Changing a minibinder against a Rotaria replication-associated protein

The target is the replication-associated protein from Rotaria, possibly a single domain of it.

Target sequence: MEEIRKILPYEFMQRSDKLLQIFQLCQQTIPRTTTTHTDAVVSAWLRDYFRHPKRPKCLVIIGPTSTGKTSFPLSLPGRVCYFKGRLCLNTWSDDARYLVFDDIPWDEFENRNFPSKKDLLSANGAVAVTDKYQPTVTINVIMPSIVLLNPGDEGSLTAIPVTEQEQRQAKYWTKRAVVY

Starting binder: SEAEARRRVVELMEEAFGLFEEDMSERDKRELQEILERARNPSISSGAFTFGTYLFFSILFDIVDELKRQ

Predicted structure:
Amino acid sequence: MEEIRKILPYEFMQRSDKLLQIFQLCQQTIPRTTTTHTDAVVSAWLRDYFRHPKRPKCLVIIGPTSTGKTSFPLSLPGRVCYFKGRLCLNTWSDDARYLVFDDIPWDEFENRNFPSKKDLLSANGAVAVTDKYQPTVTINVIMPSIVLLNPGDEGSLTAIPVTEQEQRQAKYWTKRAVVY
Amino acid sequence: SEAEARRRVVELMEEAFGLFEEDMSERDKRELQEILERARNPSISSGAFTFGTYLFFSILFDIVDELKRQ
């Protein structure tokens, strides 16, 4: 049996103080970029919904391609399932740590062969999916997801809701999506 | 140079990892190590490197905060 390591309060405090010093040195050393202060929203999403075992919310990143918005999701730990433009069932893996949906306008998921956006982005579990020339299969969607949108592709996500149906949809995504 | 700065940051990340490595779960160690491996790749963009560095420390501070509550 492995010996359980004791955490001594003074030694723990010294390590914690050293960690803060190391982080401050990293901040001073990091090559300058335009993105260094941007990410309280993304950091909160990572803490609360990427690492958290409970039902995650979808992260939506809006920005032009030149901002490098693809670089962020590809730097996260774990296996990614990456979809660009439309569903490709051959890409799917139940073992994926997270999902990325790139170049799919917010209101066009079903037009791009995806199942219901609510089922896909809300981590609700089993969902039926059909790909061209393949039988319908059940996939298990329980992992967090990231949607990458170009400006103009936001559609109903950012539109002012007028009808009751639009208001219900907006309320739903306020609860299930984090928009950056 | 940017390459030298990146190498220095990776060394600091490795030092920080070592401070708490024996107190982490295997899952937490694996996730931090994956971020470190990507940071060592010279082909990643500056944006990806910077974000990966902040991600690494965000996770590590969360782990330390959880350890404080034990």

All structures and verdicts on binding here come from computation, not experiment.

What happens when the starting binder takes E15D, E31P and F57I together? Prediction: the mutant is far inferior by the score and is dropped. It has no reliable modelled placement. Originally, E15 forms a salt bridge with target K18, E31 forms one with target R97, and F57 lies against target L19, I22, F23 and C26. Shorter side chains could loosen these contacts, and proline could disrupt helix 2, but the effects cannot be separated.

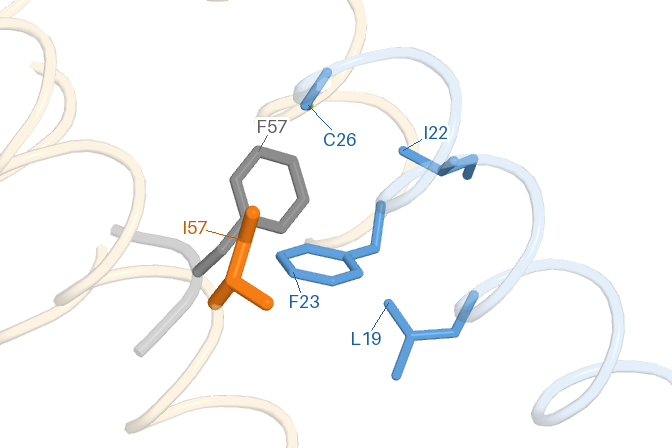
F57I beside target L19, I22, F23 and C26, with the old side chain gray, the new one orange and target residues blue. Throughout, dashed lines are the polar contacts of just the one model drawn; a bond that most other predictions lack is treated as absent in the text.

How does the binder fare with E2F, L19R and R27E? Prediction: by the score, this mutant is far inferior, so the starting binder remains the working design. Again the pose is uncertain. E2 only grazes the target, but binder L19 rests against target K18 and L19, and R27 hydrogen-bonds to target R51's backbone. Arginine at 19 may be repelled by target R15 and K18, though any of the changes could contribute.

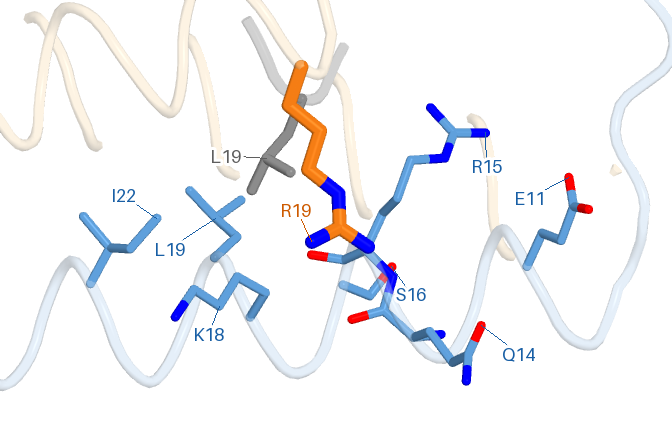
L19R, laid onto the earlier design's pose, near target R15, K18 and L19.

What does L55M do in helix 3? Prediction: the score is essentially level, and leucine stays. Methionine keeps the contact with target L76 and trades target L46 for S75, apparently an even exchange between similar hydrophobic side chains.

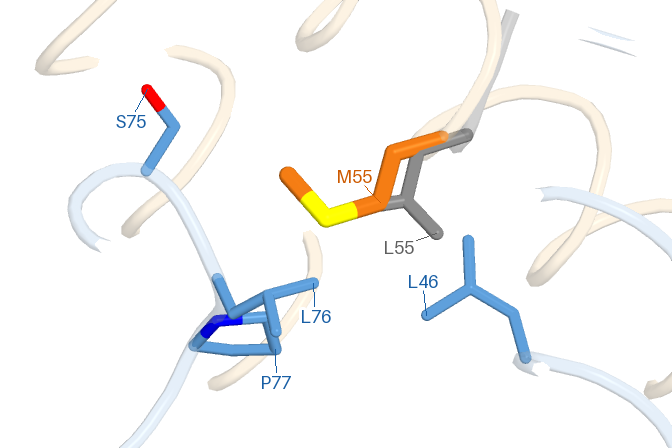
L55M with target L46, S75, L76 and P77.

What about D23E, R38K and T50R together? Prediction: this mutant is superior by the score and becomes the working design. In helix 2, R38 bonded to the backbone of target S75 and L76; lysine reaches the backbone of target L74, L76 and G78, plus Y98. Its compact charged tip seems suited to this cluster of oxygens. R50 keeps threonine's contact with target I30 and adds a hydrogen bond to target P31's backbone. E23 retains the salt bridge to target R15 but loses target R5 and I7. No single change can claim the gain.

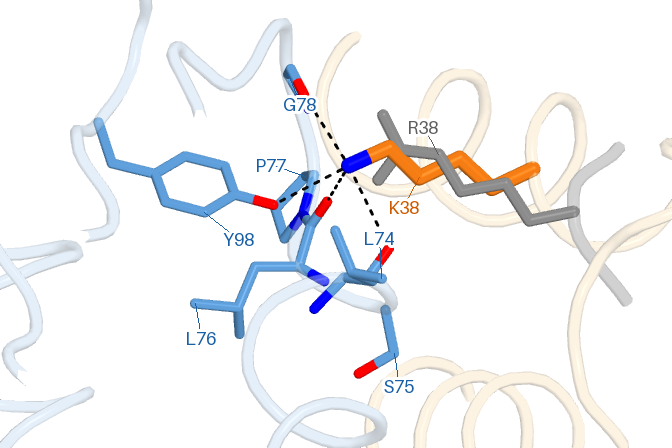
R38K with target L74, S75, L76, P77, G78 and Y98.

Where do L12Y, I59V and K68R lead? Prediction: the result is inferior by the score and is set aside. Y12 meets the same target residues as leucine, I22, L25 and C26, and V59 still touches target R51. R68 keeps target F12 but loses target L8, while binder V9 loses target C26. Tyrosine may be bulky for its hydrophobic site, but these modest differences do not identify a cause.

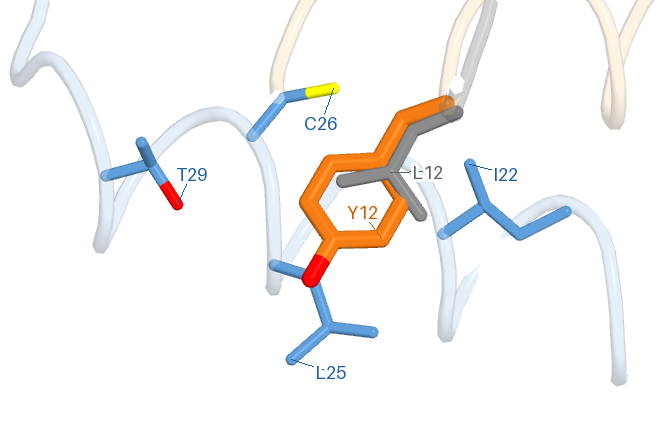
L12Y with target I22, L25, C26 and T29.

What follows from A5E, G47E and R50I? Prediction: the score rates this mutant inferior, leaving the working design as it is. Position 5 moves from target I30 to T29, and E47 gains a hydrogen bond to target S71, which glycine hardly reached. I50 still touches target I30, but its side chain cannot bond to target P31's backbone. That loss may matter, although it is not isolated.

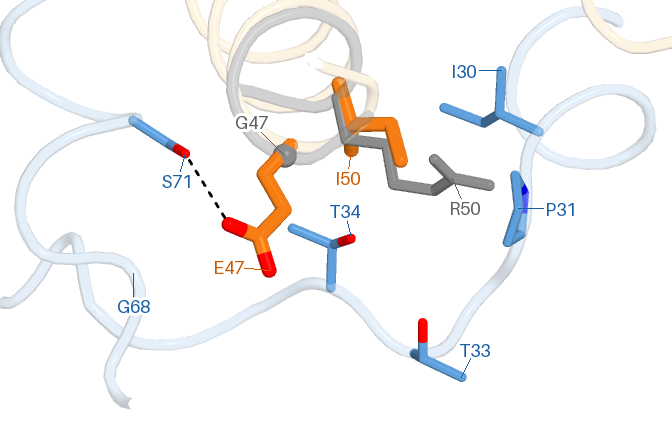
R50I and G47E near target I30, P31 and S71.

What if helix 3 takes Y54N alone? Prediction: the mutant comes out superior by the score, and N54 is carried forward. Tyrosine leaned on target R32, whereas asparagine only brushes target R32 and T36. Binder R50 and F51, however, both gain contact with target T36. Removing the ring may let these neighbours settle closer.

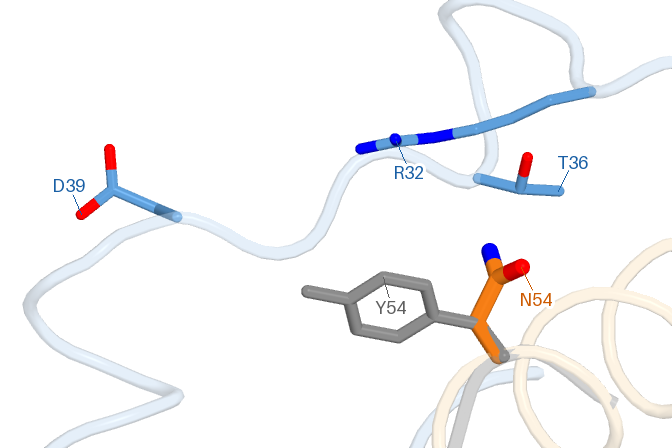
Y54N with target R32, T36 and D39.

How does K38W compare? Prediction: it is far inferior by the score, so lysine stays. Tryptophan touches target L76 and P77 and bonds to target S75's backbone, but gives up lysine's hydrogen bonds to target L76, G78 and Y98. The pose shifts, and binder R27 and E31 lose their polar links to target R51. A bulky neutral ring appears to be a poor substitute for a charged tip.

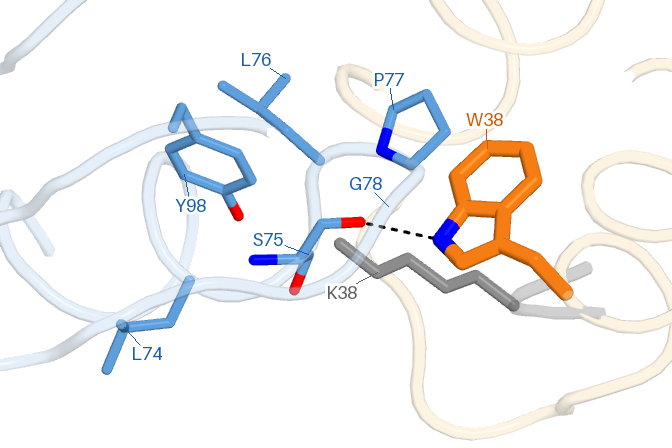
K38W with target L74 through G78 and Y98.

What comes of combining E31N, I35Q and R69I? Prediction: the score places this mutant far inferior to the working design, and it is discarded. E31 had a salt bridge with target R51, and both E31 and I35 touched target P77. Neither replacement holds a lasting contact, and the binder shifts. Position 69 has none before or after, so losing the charge and hydrophobic contact in helix 2 is the likelier explanation.

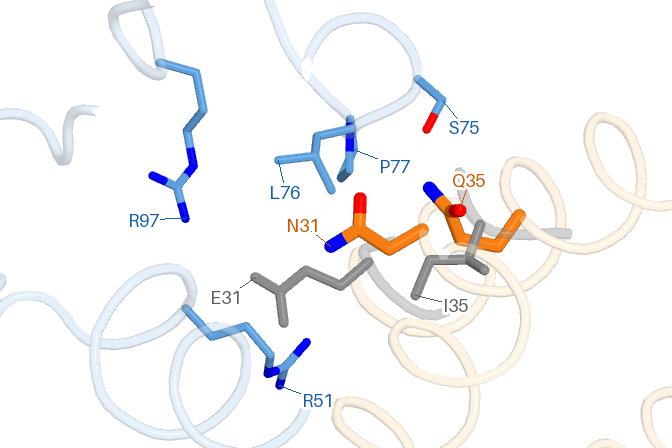
E31N and I35Q near target R51, P77 and R97.

What is the effect of R27Y? Prediction: the two designs are comparable by the score, and arginine is kept. Tyrosine preserves the hydrogen bond to target R51's backbone, lies against target R51 and H52, and bonds to target R97. Binder E31 gains a salt bridge to target R97 but loses target P77. The added contacts bring no clear predicted benefit.

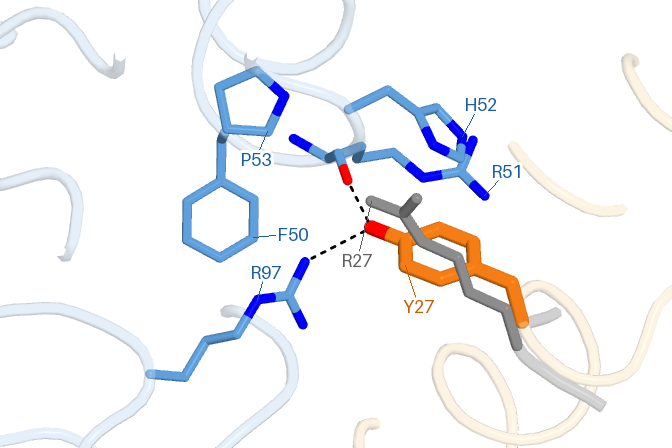
R27Y with target R51, H52 and R97.

What does K38Q do? Prediction: glutamine is far inferior by the score and is not adopted. Lysine's bonds to target L76, G78 and Y98 vanish with nothing stable in their place, and binder R50 and F51 lose target T36. Glutamine can donate hydrogen bonds, so this result, like tryptophan's, suggests that reach and positive charge matter here.

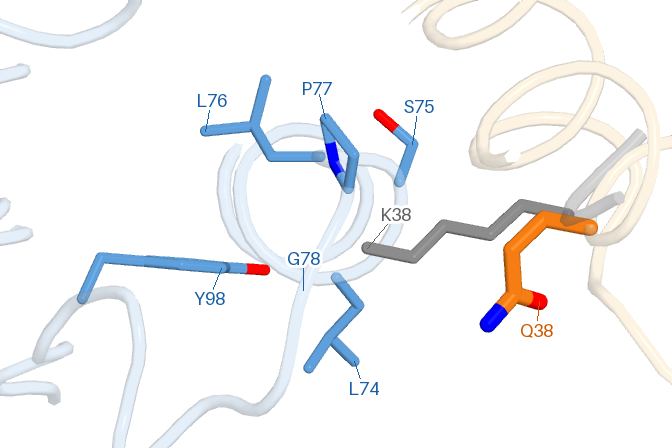
K38Q with target L74 through G78 and Y98.

And R69S, near the end of helix 3? Prediction: the score barely moves, and the working design stands. Neither side chain engages the target consistently, which probably explains the indifference.

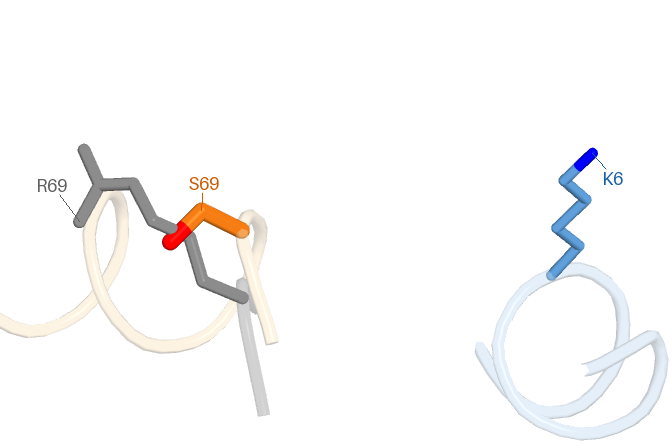
R69S with target K6.

How does E31D turn out? Prediction: superior by the score, this mutant becomes the working design. Glutamate formed a salt bridge with target R51; aspartate bridges both target R51 and R97 while still touching target P77. Binder E34 also pairs with target R97, and K38 regains a bond to target L74's backbone. The shorter acid seems to fit better between the arginines, even though binder R30 now sits near the like charge of target R97.

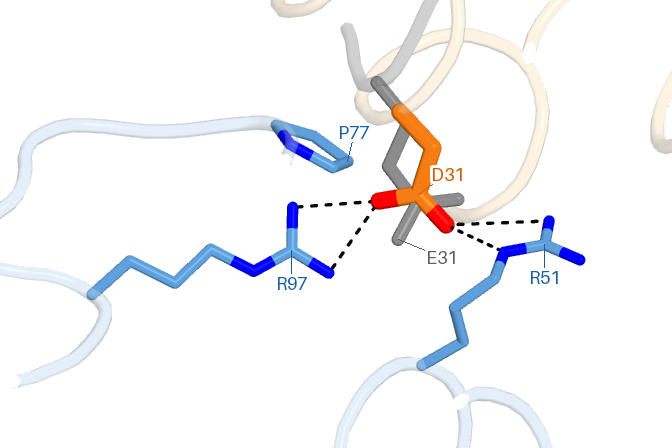
E31D with target R51, P77 and R97.

What happens with F20M in helix 1? Prediction: it is about even by the score, and phenylalanine remains. The ring rests against target F12, R15 and L19, while methionine only skims target L19. Binder L19 and K68 pick up target R15 and L8 respectively, perhaps compensating.

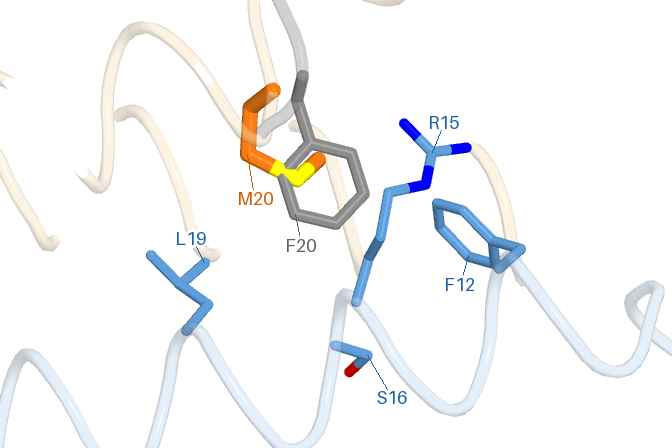
F20M with target F12, R15, S16 and L19.

What does F51Y do? Prediction: the score shows no real difference, so the change is not kept. Both rings contact target T35, T36, S71 and F72. Tyrosine adds a hydrogen bond to target T35's backbone, which may only repay the cost of taking its hydroxyl out of water.

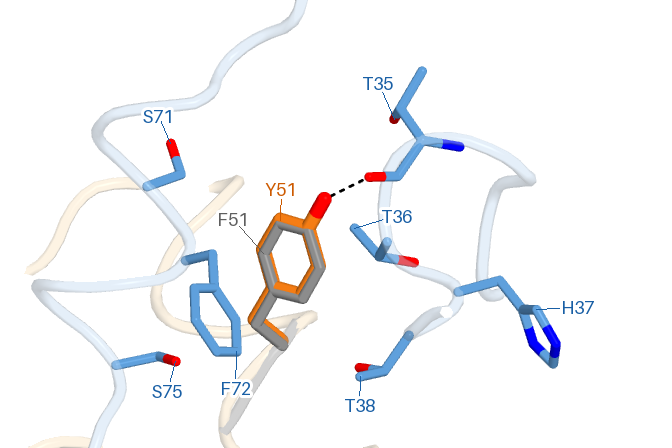
F51Y with target T35, T36, S71 and F72.

The best design carries D23E, E31D, R38K, T50R and Y54N. It is far superior to the start by the score, with a confidently predicted interface.

Final binder: SEAEARRRVVELMEEAFGLFEEEMSERDKRDLQEILEKARNPSISSGAFRFGTNLFFSILFDIVDELKRQ

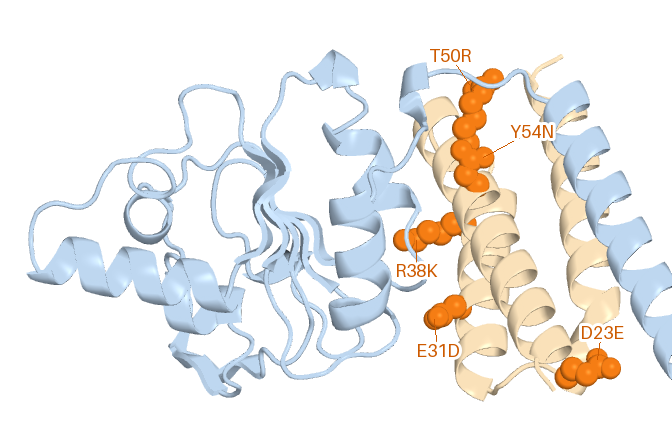
The final complex, with the target pale blue, the binder pale orange and side chains that differ from the start as orange spheres.

The predictions favor a binder that combines hydrophobic coverage with well-placed charges. Binder L12, L19, F57 and F61 cover the target helix spanning L19 to C26, though none is tested alone. On helix 2, the clearest preferences are aspartate at 31, between target R51 and R97, and lysine at 38, against the target backbone from L74 to G78. Nearby, E34 and the hydrophobic I35 meet target P77. On helix 3, the predictions favor asparagine over tyrosine at 54 and accept either phenylalanine or tyrosine at 51. Arginine at 50, reaching target P31's backbone, has support only from combined changes.

Positions 20, 27, 55 and 69 tolerate the single substitutions tried. The predictions argue most directly against neutral replacements at 38 and, less conclusively, against removing the acid at 31, making 35 polar or putting a positive charge at 19.